Arsenate reductase presents a chemically mixed site: charged lysine, arginine, aspartate and glutamate side chains lie among aromatic rings, spread over helices and loops. A binder that covers such a surface strips water from those charges and has to offer something in return. The binder here is a nanobody, with residues numbered sequentially along each chain rather than by an antibody scheme.

Target sequence: MKQVTLYGLNKCSTCVKARDWLAARGVAHDFVDYRDHPVPAATLKQWAGKVGGWEKLVNRTSMTWRALSDERKAARSDAEWTALIAEYPALVRRPVTVTPDGEVTVGFSEKRYGERFA

Starting nanobody: EVQLVESGGGLVQPGGSLRLSCAASGFDFDDYFMSWVRQAPGKGLEWVADIMSSGVFKYYVDSVKGRFTISRDNAKKSLYLQMNSLRAEDTAVYYCARPDEDAEPPWETDHRGQGTLVTVSS

Predicted complex (target, then binder):
């Protein structure tokens, strides 16, 4: 684990902004499109733990989430959350930013990136 | 408290121009990328443009590329949208938005002003 890795979707505007920000500051990074390269369940569980829970990892404001039945929205177990994400990868907030020290964040903020990569 | 106040809307003929302004207060404007979004009558919100905090990186929805220019003045805590070659389909209420880090997309946020109406009509 030698560089920053971003996970998201190639054409997501927030992911584009994060990549542009890193490039402008000379911060080397890899990008993984997690629809093309599904994230293993164990890794998703680690991310959820590091960001403060599955509800912090999953975007519950998206149209994909809002279209789910109440039963699917009531996911409780790690297995239920990982199965839901396997079916709908776009539910994961993006970008997920993983630094070599193992720190994980979701989303993009110029302020938070400035604090993190300063 | 976050406050965003849009101005500069009005009635204009097709092919005309308008410049929208947004006065920002109650937050560190210089630390945020900012958005223009719009809502046409009977439609949902549509993203129009983003500008990063430095003002160097700018992003536009395809339908406005080459016609609209987003800009900012961090000293004045102001955001602008220059709209040229206006078309009837540009008719909408235009909102200045501060992105919500927890929203997806970030511009779907309660942090926007009351809007300014742009009407493009013969």
């Amino acid at each position: 684990m030698k560089q920053v890795t971003l996970y998201g979707l190639n054409k997501c505007s927030t992911c584009v902004k994060a990549r542009d920000w890193l490039a402008a500051r000379g911060v080397a990074h890899d990008f993984v499109d997690y629809r093309d390269h599904p994230v293993p369940a164990a890794t998703l569980k680690q991310w959820a733990g590091k960001v403060g829970g599955w509800e912090k990892l999953v975007n519950r404001t998206s149209m994909t989430w809002r279209a789910l039945s109440d039963e699917r929205k009531a996911a409780r177990s790690d297995a239920e959350w990982t199965a839901l994400i396997a079916e709908y990868p776009a539910l994961v907030r993006r970008p997920v930013t993983v630094t070599p020290d193992g720190e994980v964040t979701v989303g993009f903020s110029e302020k938070r990136y400035g604090e993190r990569f300063a | 408290e976050v406050q965003l106040v849009e101005s500069g809307g009005g009635l204009v003929q097709p092919g005309g121009s308008l410049r929208l302004s947004c006065a920002a207060s109650g937050f560190d404007f210089d630390d945020y990328f900012m958005s223009w979004v719009r809502q046409a009558p009977g439609k949902g919100l549509e993203w129009v443009a983003d500008i990063m905090s430095s003002g160097v990186f700018k992003y536009y929805v395809d339908s406005v590329k080459g016609r609209f220019t987003i800009s900012r003045d961090n000293a004045k805590k102001s955001l602008y949208l220059q709209m040229n070659s206006l078309r009837a389909e540009d008719t909408a209420v235009y909102y200045c938005a501060r992105p919500d880090e927890d929203a997806e997309p970030p511009w779907e946020t309660d942090h926007r002003g009351q809007g300014t109406l742009v009407t493009v009509s013969s």

All structures and binding effects below are model predictions, so experiments might show something different. Each step edits the baseline, meaning the best design so far, and is compared with it.

## Step 1: Ser53

In the binder's CDR2, Ser53 hydrogen-bonds to the target's Glu110 through both backbone and side chain. What follows from changing Ser53 to Tyr?

Computed binding goes down, and the starting design remains the baseline. The variant has no reliable pose. Tyrosine keeps a hydroxyl but carries it at the far end of a ring, probably too far out to serve the same carboxylate.

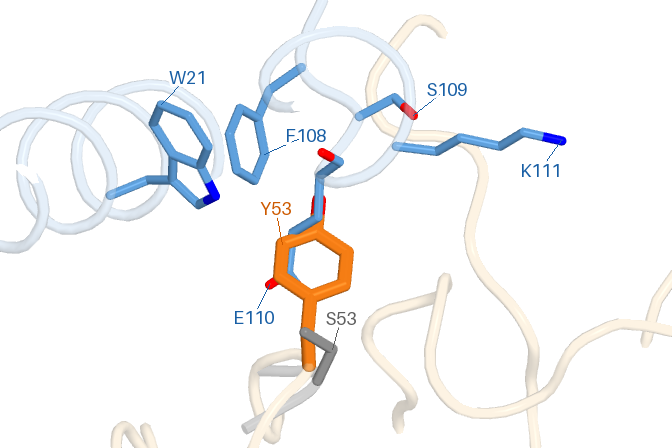
Ser53 to Tyr laid onto the earlier pose, with the old side chain gray, the new one orange, and target residues, including Phe108 and Glu110, blue. The close-ups each come from a single predicted structure, whose polar contacts are dashed; a bond that most other predictions lack is treated as absent in the text.

## Step 2: Met52

The binder's Met52, also in CDR2, rests against Lys17, Trp21, Phe108 and Glu110 of the target. How does the edit Met52 to Trp fare?

It underperforms in silico and is set aside. Where the tryptophan would sit is uncertain, but a rigid double ring may fit poorly in a space that flexible methionine can thread through.

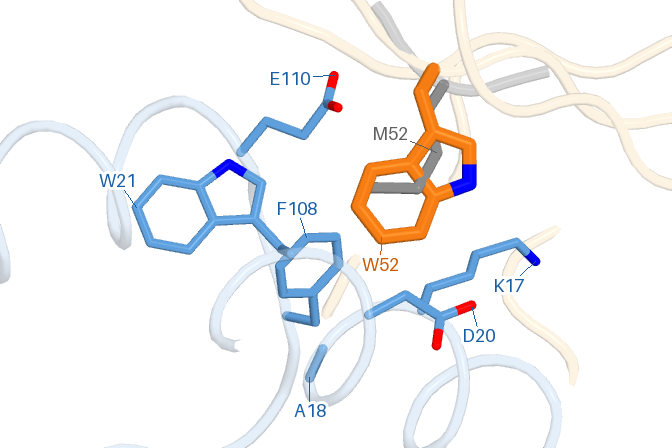
Met52 to Trp among target residues including Lys17, Trp21, Phe108 and Glu110.

## Step 3: Tyr59

Tyr59 of CDR2 lies against the target's Lys17 and hydrogen-bonds to its Asp20. What does Tyr59 to Gln do?

The edit is predicted to weaken binding, so tyrosine stays. No dependable arrangement of the complex emerges. Glutamine can form hydrogen bonds, but it is shorter and has no ring, so it may be unable to cover the lysine while reaching the aspartate.

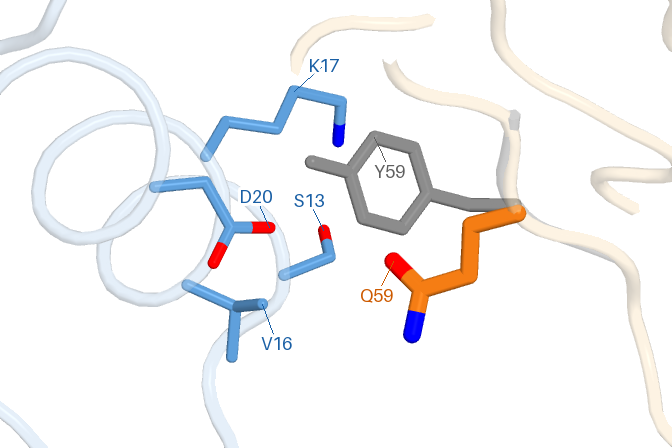
Tyr59 to Gln overlaid on the earlier pose, near the target's Ser13, Val16, Lys17 and Asp20.

## Step 4: Asp102

In CDR3, Asp102 forms a salt bridge with Arg93 in a target loop. What is the effect of Asp102 to Thr?

Computed binding is essentially unchanged, and the baseline keeps aspartate. Threonine only grazes Arg93, while the binder's Glu104 gains a hydrogen bond to the target's Asn59. Either the salt bridge contributes little or the new bond makes up for its loss.

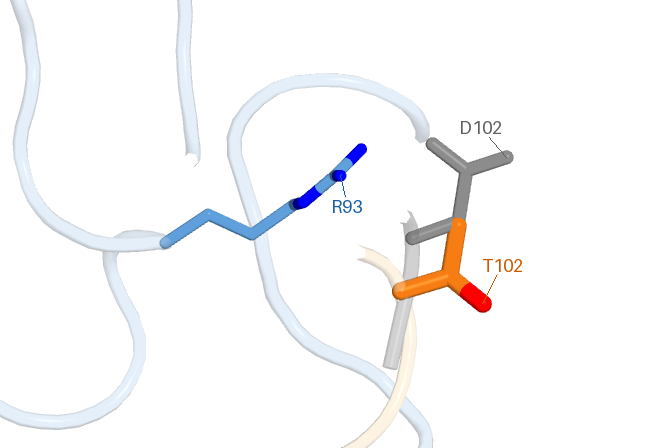
Asp102 to Thr beside the target's Arg93.

## Step 5: Asp31 and Ser53

Asp31 in CDR1 just brushes the target's Glu110 and Lys111, while the binder's Ser53 hydrogen-bonds to that same glutamate. What happens when Asp31 to Ser is combined with Ser53 to Asp?

The pair is predicted to destabilize the complex, and neither edit is kept. The variant cannot be placed with confidence. An aspartate at position 53 would put negative charge beside Glu110, a plausible cause, although the effects of the two edits cannot be separated.

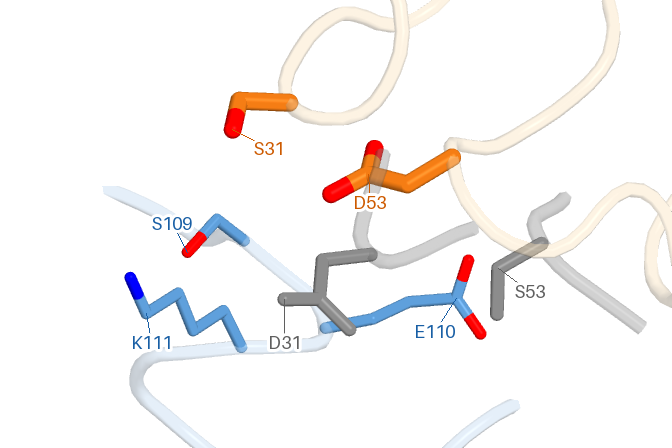
Ser53 to Asp and Asp31 to Ser, with the target's Ser109, Glu110 and Lys111.

## Step 6: Tyr59

The binder's Tyr59 contacts both Lys17 and Asp20 on a target helix. How does the design respond to Tyr59 to Phe, which removes only the hydroxyl?

It is predicted to bind more weakly, leaving the baseline as it was. Although no trustworthy pose is available, the likely loss is the hydrogen bond to Asp20. Taken with the glutamine variant, this suggests that the position uses ring and hydroxyl together.

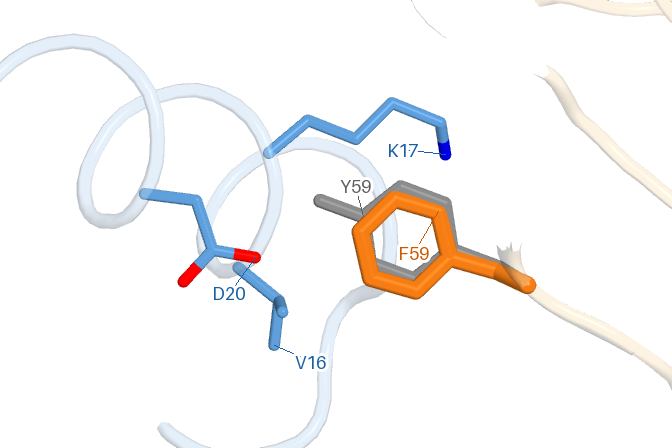
Tyr59 to Phe superimposed on the earlier pose, with the target's Val16, Lys17 and Asp20.

## Step 7: Phe33 and Asp102

Phe33 in CDR1 leans on the target's Lys17 and Phe108, and its backbone hydrogen-bonds to Glu110. The binder's Asp102 pairs with the target's Arg93. What comes of making Phe33 to Met and Asp102 to Asn together?

Computed binding goes up, and both edits enter the baseline. Met33 retains only the contact with Lys17. Asn102 hydrogen-bonds to Arg93 and, through its backbone, to the target's Thr61.

Elsewhere, the binder's Asp31 gains a salt bridge to the target's Lys111, its Ser54 gains hydrogen bonds to Glu110, and its Met52 loses touch with the target's Trp21. The loops may have settled into a better polar fit, but neither edit can take the credit alone.

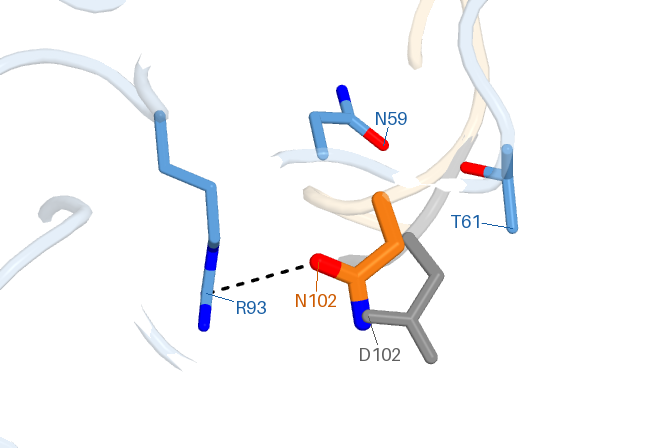
Asp102 to Asn, with the old binder laid onto the new pose near the target's Asn59, Thr61 and Arg93.

## Step 8: Ser54

Ser54 in CDR2 now hydrogen-bonds to the target's Glu110 through its backbone and its hydroxyl. Where does Ser54 to Arg leave the design?

The variant underperforms in silico and is dropped. Its binding geometry is unresolved. Opposite charges attract, but arginine may be too long to turn its charged end toward a glutamate that already sits close to the binder's backbone.

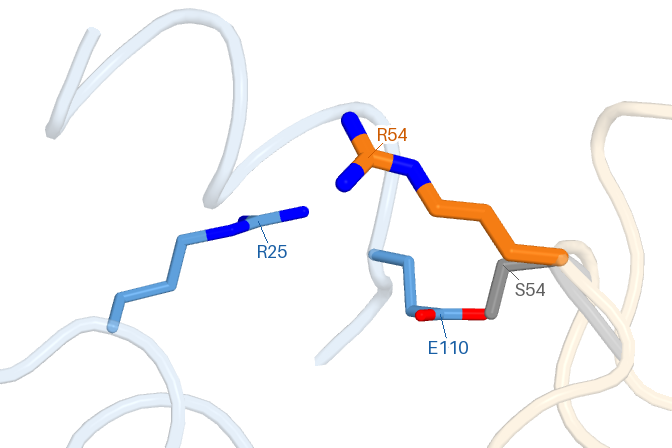
Ser54 to Arg laid onto the earlier pose, with the target's Arg25 and Glu110.

## Step 9: Met33

The binder's Met33 sits against the target's Lys17. What changes with Met33 to Gln, a polar side chain of similar length?

This design is predicted to bind more tightly and becomes the baseline. Gln33 hydrogen-bonds to Lys17. Its amide oxygen probably replaces some of the water that the lysine's charged tip loses in the interface, a job for which methionine is poorly suited.

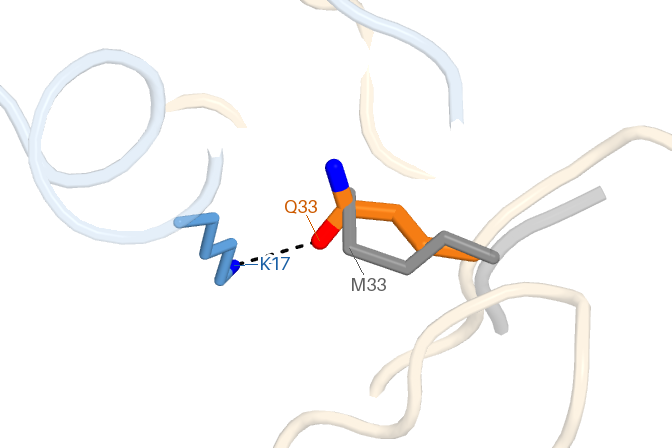
Met33 to Gln next to the target's Lys17.

## Step 10: Asp50

Asp50 in CDR2 presses against the target's Lys17 and forms a salt bridge with it. How does Asp50 to Gln compare?

Computed binding goes down sharply, so aspartate is retained. The variant yields no convincing pose. The size of the drop suggests that Lys17 needs a countercharge here, which a neutral amide cannot supply.

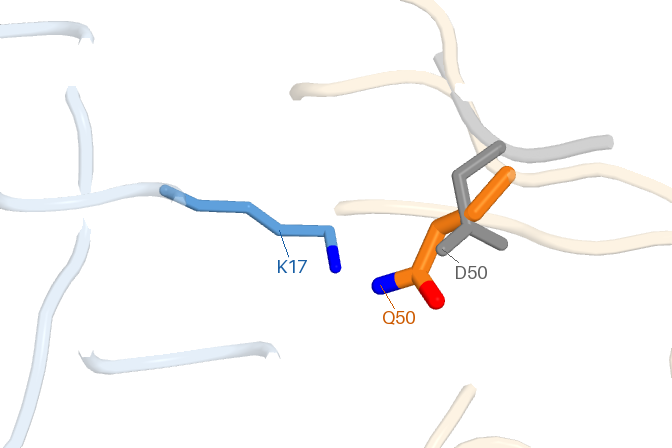
Asp50 to Gln, shown with the target's Lys17.

## Step 11: Gln33

The binder's Gln33 accepts a hydrogen bond from the target's Lys17. What is the result of Gln33 to Leu?

The edit is predicted to destabilize the complex severely, and glutamine stays. Leucine still touches Lys17 but cannot hydrogen-bond to it, and the binder's Tyr59 gains packing against the target's Asp20. Since glutamine outranks both methionine and leucine, a polar partner for the lysine seems to matter more than nonpolar contact.

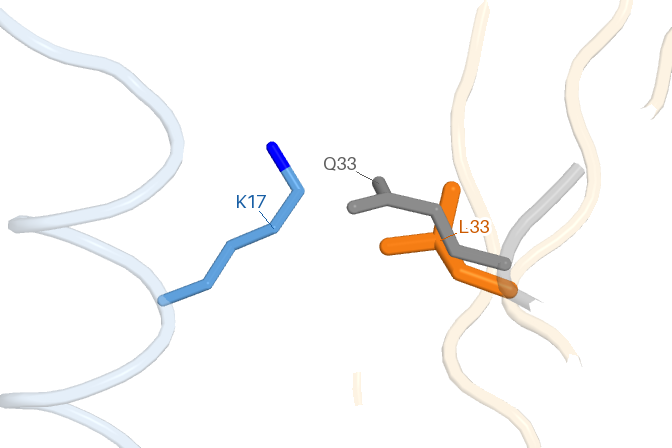
Gln33 to Leu beside the target's Lys17.

## Step 12: Phe57

In the baseline, Phe57 of CDR2 lies across Asp20, Trp21 and Ala24 on a target helix. What does Phe57 to Asn bring?

The variant is predicted to bind far more weakly and is not carried forward. Asn57 makes only glancing contact with Asp20, and the binder shifts on the target. A small polar side chain apparently cannot replace the ring's broad cover of this partly nonpolar patch.

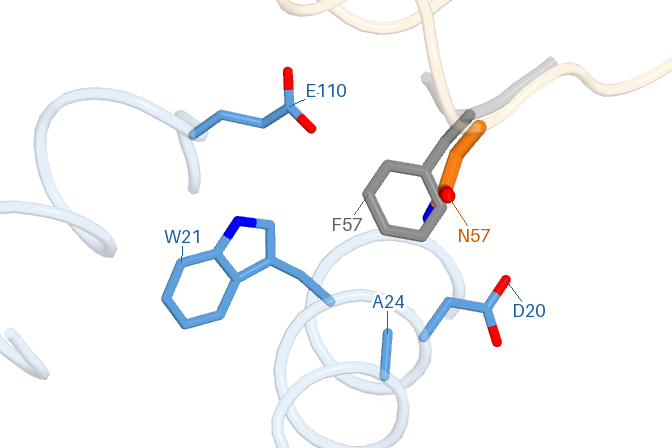
Phe57 to Asn, with the target's Asp20, Trp21, Ala24 and Glu110.

## Step 13: Phe57

The same binder ring, resting on the target's Asp20, Trp21 and Ala24, gains a hydroxyl with Phe57 to Tyr. How does this version rank?

It underperforms in silico by a wide margin, so phenylalanine remains. Without a reliable pose, contacts cannot explain the result. One possibility is that the ring's tip has neither room nor a hydrogen-bond partner for a hydroxyl.

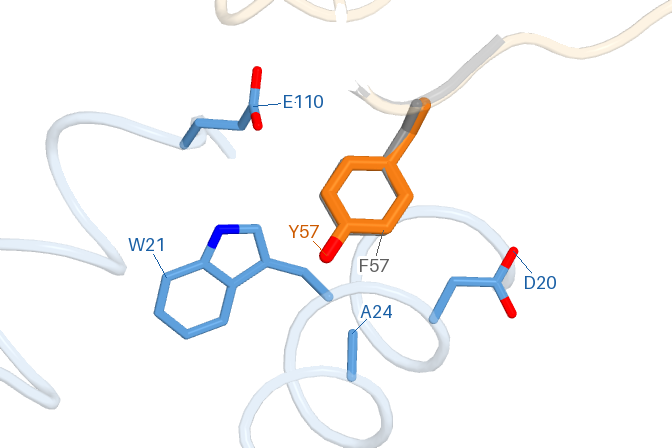
Phe57 to Tyr near Asp20, Trp21, Ala24 and Glu110 of the target.

## Step 14: Glu101

Glu101 in CDR3 now forms salt bridges with the target's Arg93 and Arg112 and hydrogen-bonds to the backbone of its Phe108. What happens with Glu101 to Gln, which keeps the shape and removes the charge?

The edit is predicted to strengthen binding and joins the baseline. Gln101 gives up the salt bridges, keeps a hydrogen bond to the Phe108 backbone, and nestles against the target's Thr14 and Phe108. A neutral amide costs less to bury than a carboxylate, which may outweigh the lost charge pairing.

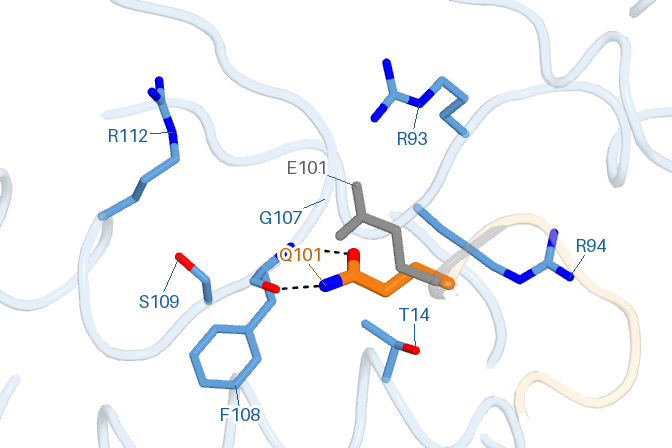
Glu101 to Gln among target residues including Thr14, Arg93, Phe108 and Arg112.

## Step 15: Ser54

The binder's Ser54 still engages the target's Glu110 with backbone and side chain. How does Ser54 to Tyr turn out?

Computed binding goes down, and serine is kept. Tyr54 preserves the backbone hydrogen bond and lies against Glu110, but the side-chain bond is gone. As with arginine, a large residue seems a poor substitute for a short hydrogen-bond donor.

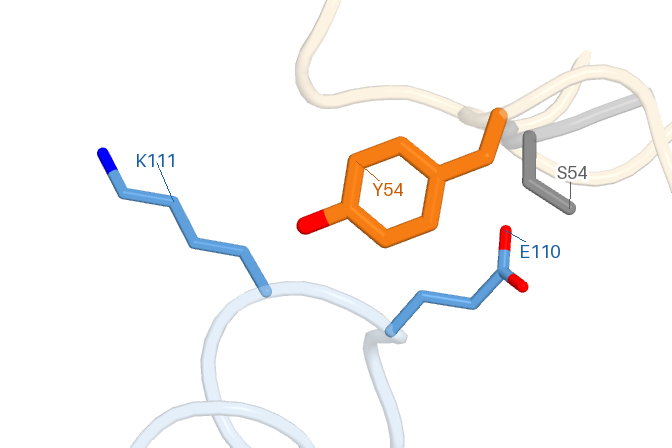
Ser54 to Tyr, with the target's Glu110 and Lys111.

## Step 16: Ser53 and Tyr59

In CDR2, Ser53 hydrogen-bonds to the target's Glu110, while Tyr59 meets the target's Lys17 and Asp20. What do Ser53 to His and Tyr59 to His do together?

They are predicted to weaken binding greatly, and the baseline stands. No credible pose results, and the loss cannot be assigned to either edit. Histidine is bulkier than serine and shorter than tyrosine, so it may disturb the hydrogen bonds at both positions.

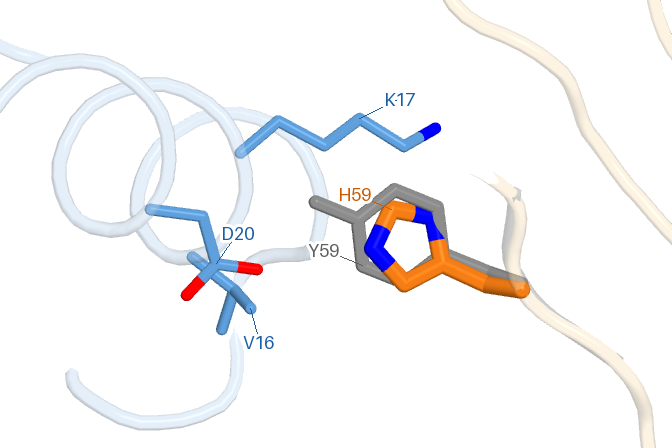
Tyr59 to His overlaid on the earlier pose, with the target's Val16, Lys17 and Asp20.

## The best design and what the target favors

The best design is the baseline from step 14, which differs from the start by Phe33 to Gln, Glu101 to Gln and Asp102 to Asn. It far outperforms the start in silico, although its predicted interface carries only moderate confidence.

Final sequence: EVQLVESGGGLVQPGGSLRLSCAASGFDFDDYQMSWVRQAPGKGLEWVADIMSSGVFKYYVDSVKGRFTISRDNAKKSLYLQMNSLRAEDTAVYYCARPDQNAEPPWETDHRGQGTLVTVSS

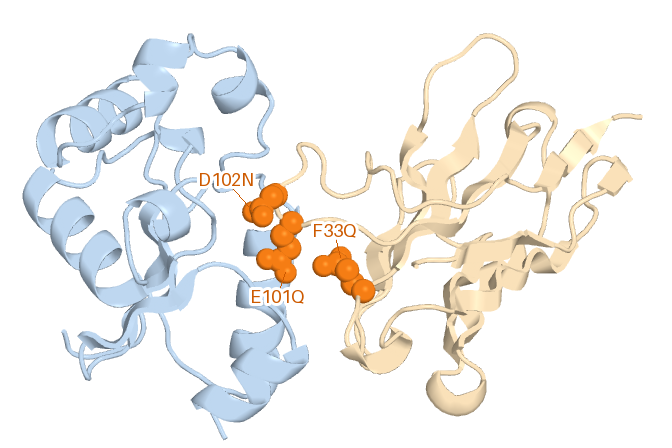
The whole final complex, with the target pale blue, the binder pale orange, and side chains that differ from the start as orange spheres.

The predictions favor a binder that surrounds the target's Lys17 with complementary chemistry: a negative charge from Asp50, a hydrogen-bond acceptor from Gln33, and packing from flexible Met52 and from Tyr59, whose hydroxyl also reaches the target's Asp20. Further along that helix, they favor the plain aromatic ring of the binder's Phe57 over the target's Trp21 and Ala24. At the target's Glu110, they favor small hydrogen-bond donors, the binder's Ser53 and Ser54.

In CDR3, neutral amides at positions 101 and 102 suit the modelled interface despite the target's nearby arginines. Position 102 appears fairly tolerant, and its asparagine ends up against the target's Asn59. The binder's Asp31 and Glu104 pair with the target's Lys111 and Arg94, respectively, though neither is tested alone.

The predictions argue against neutralizing binder position 50, placing leucine at 33, enlarging 52, 53 or 54, adding polarity at 57, or removing the ring or hydroxyl at 59. They also suggest judging each salt bridge separately: the one to the target's Lys17 appears central, while those to its Arg93 and Arg112 appear replaceable.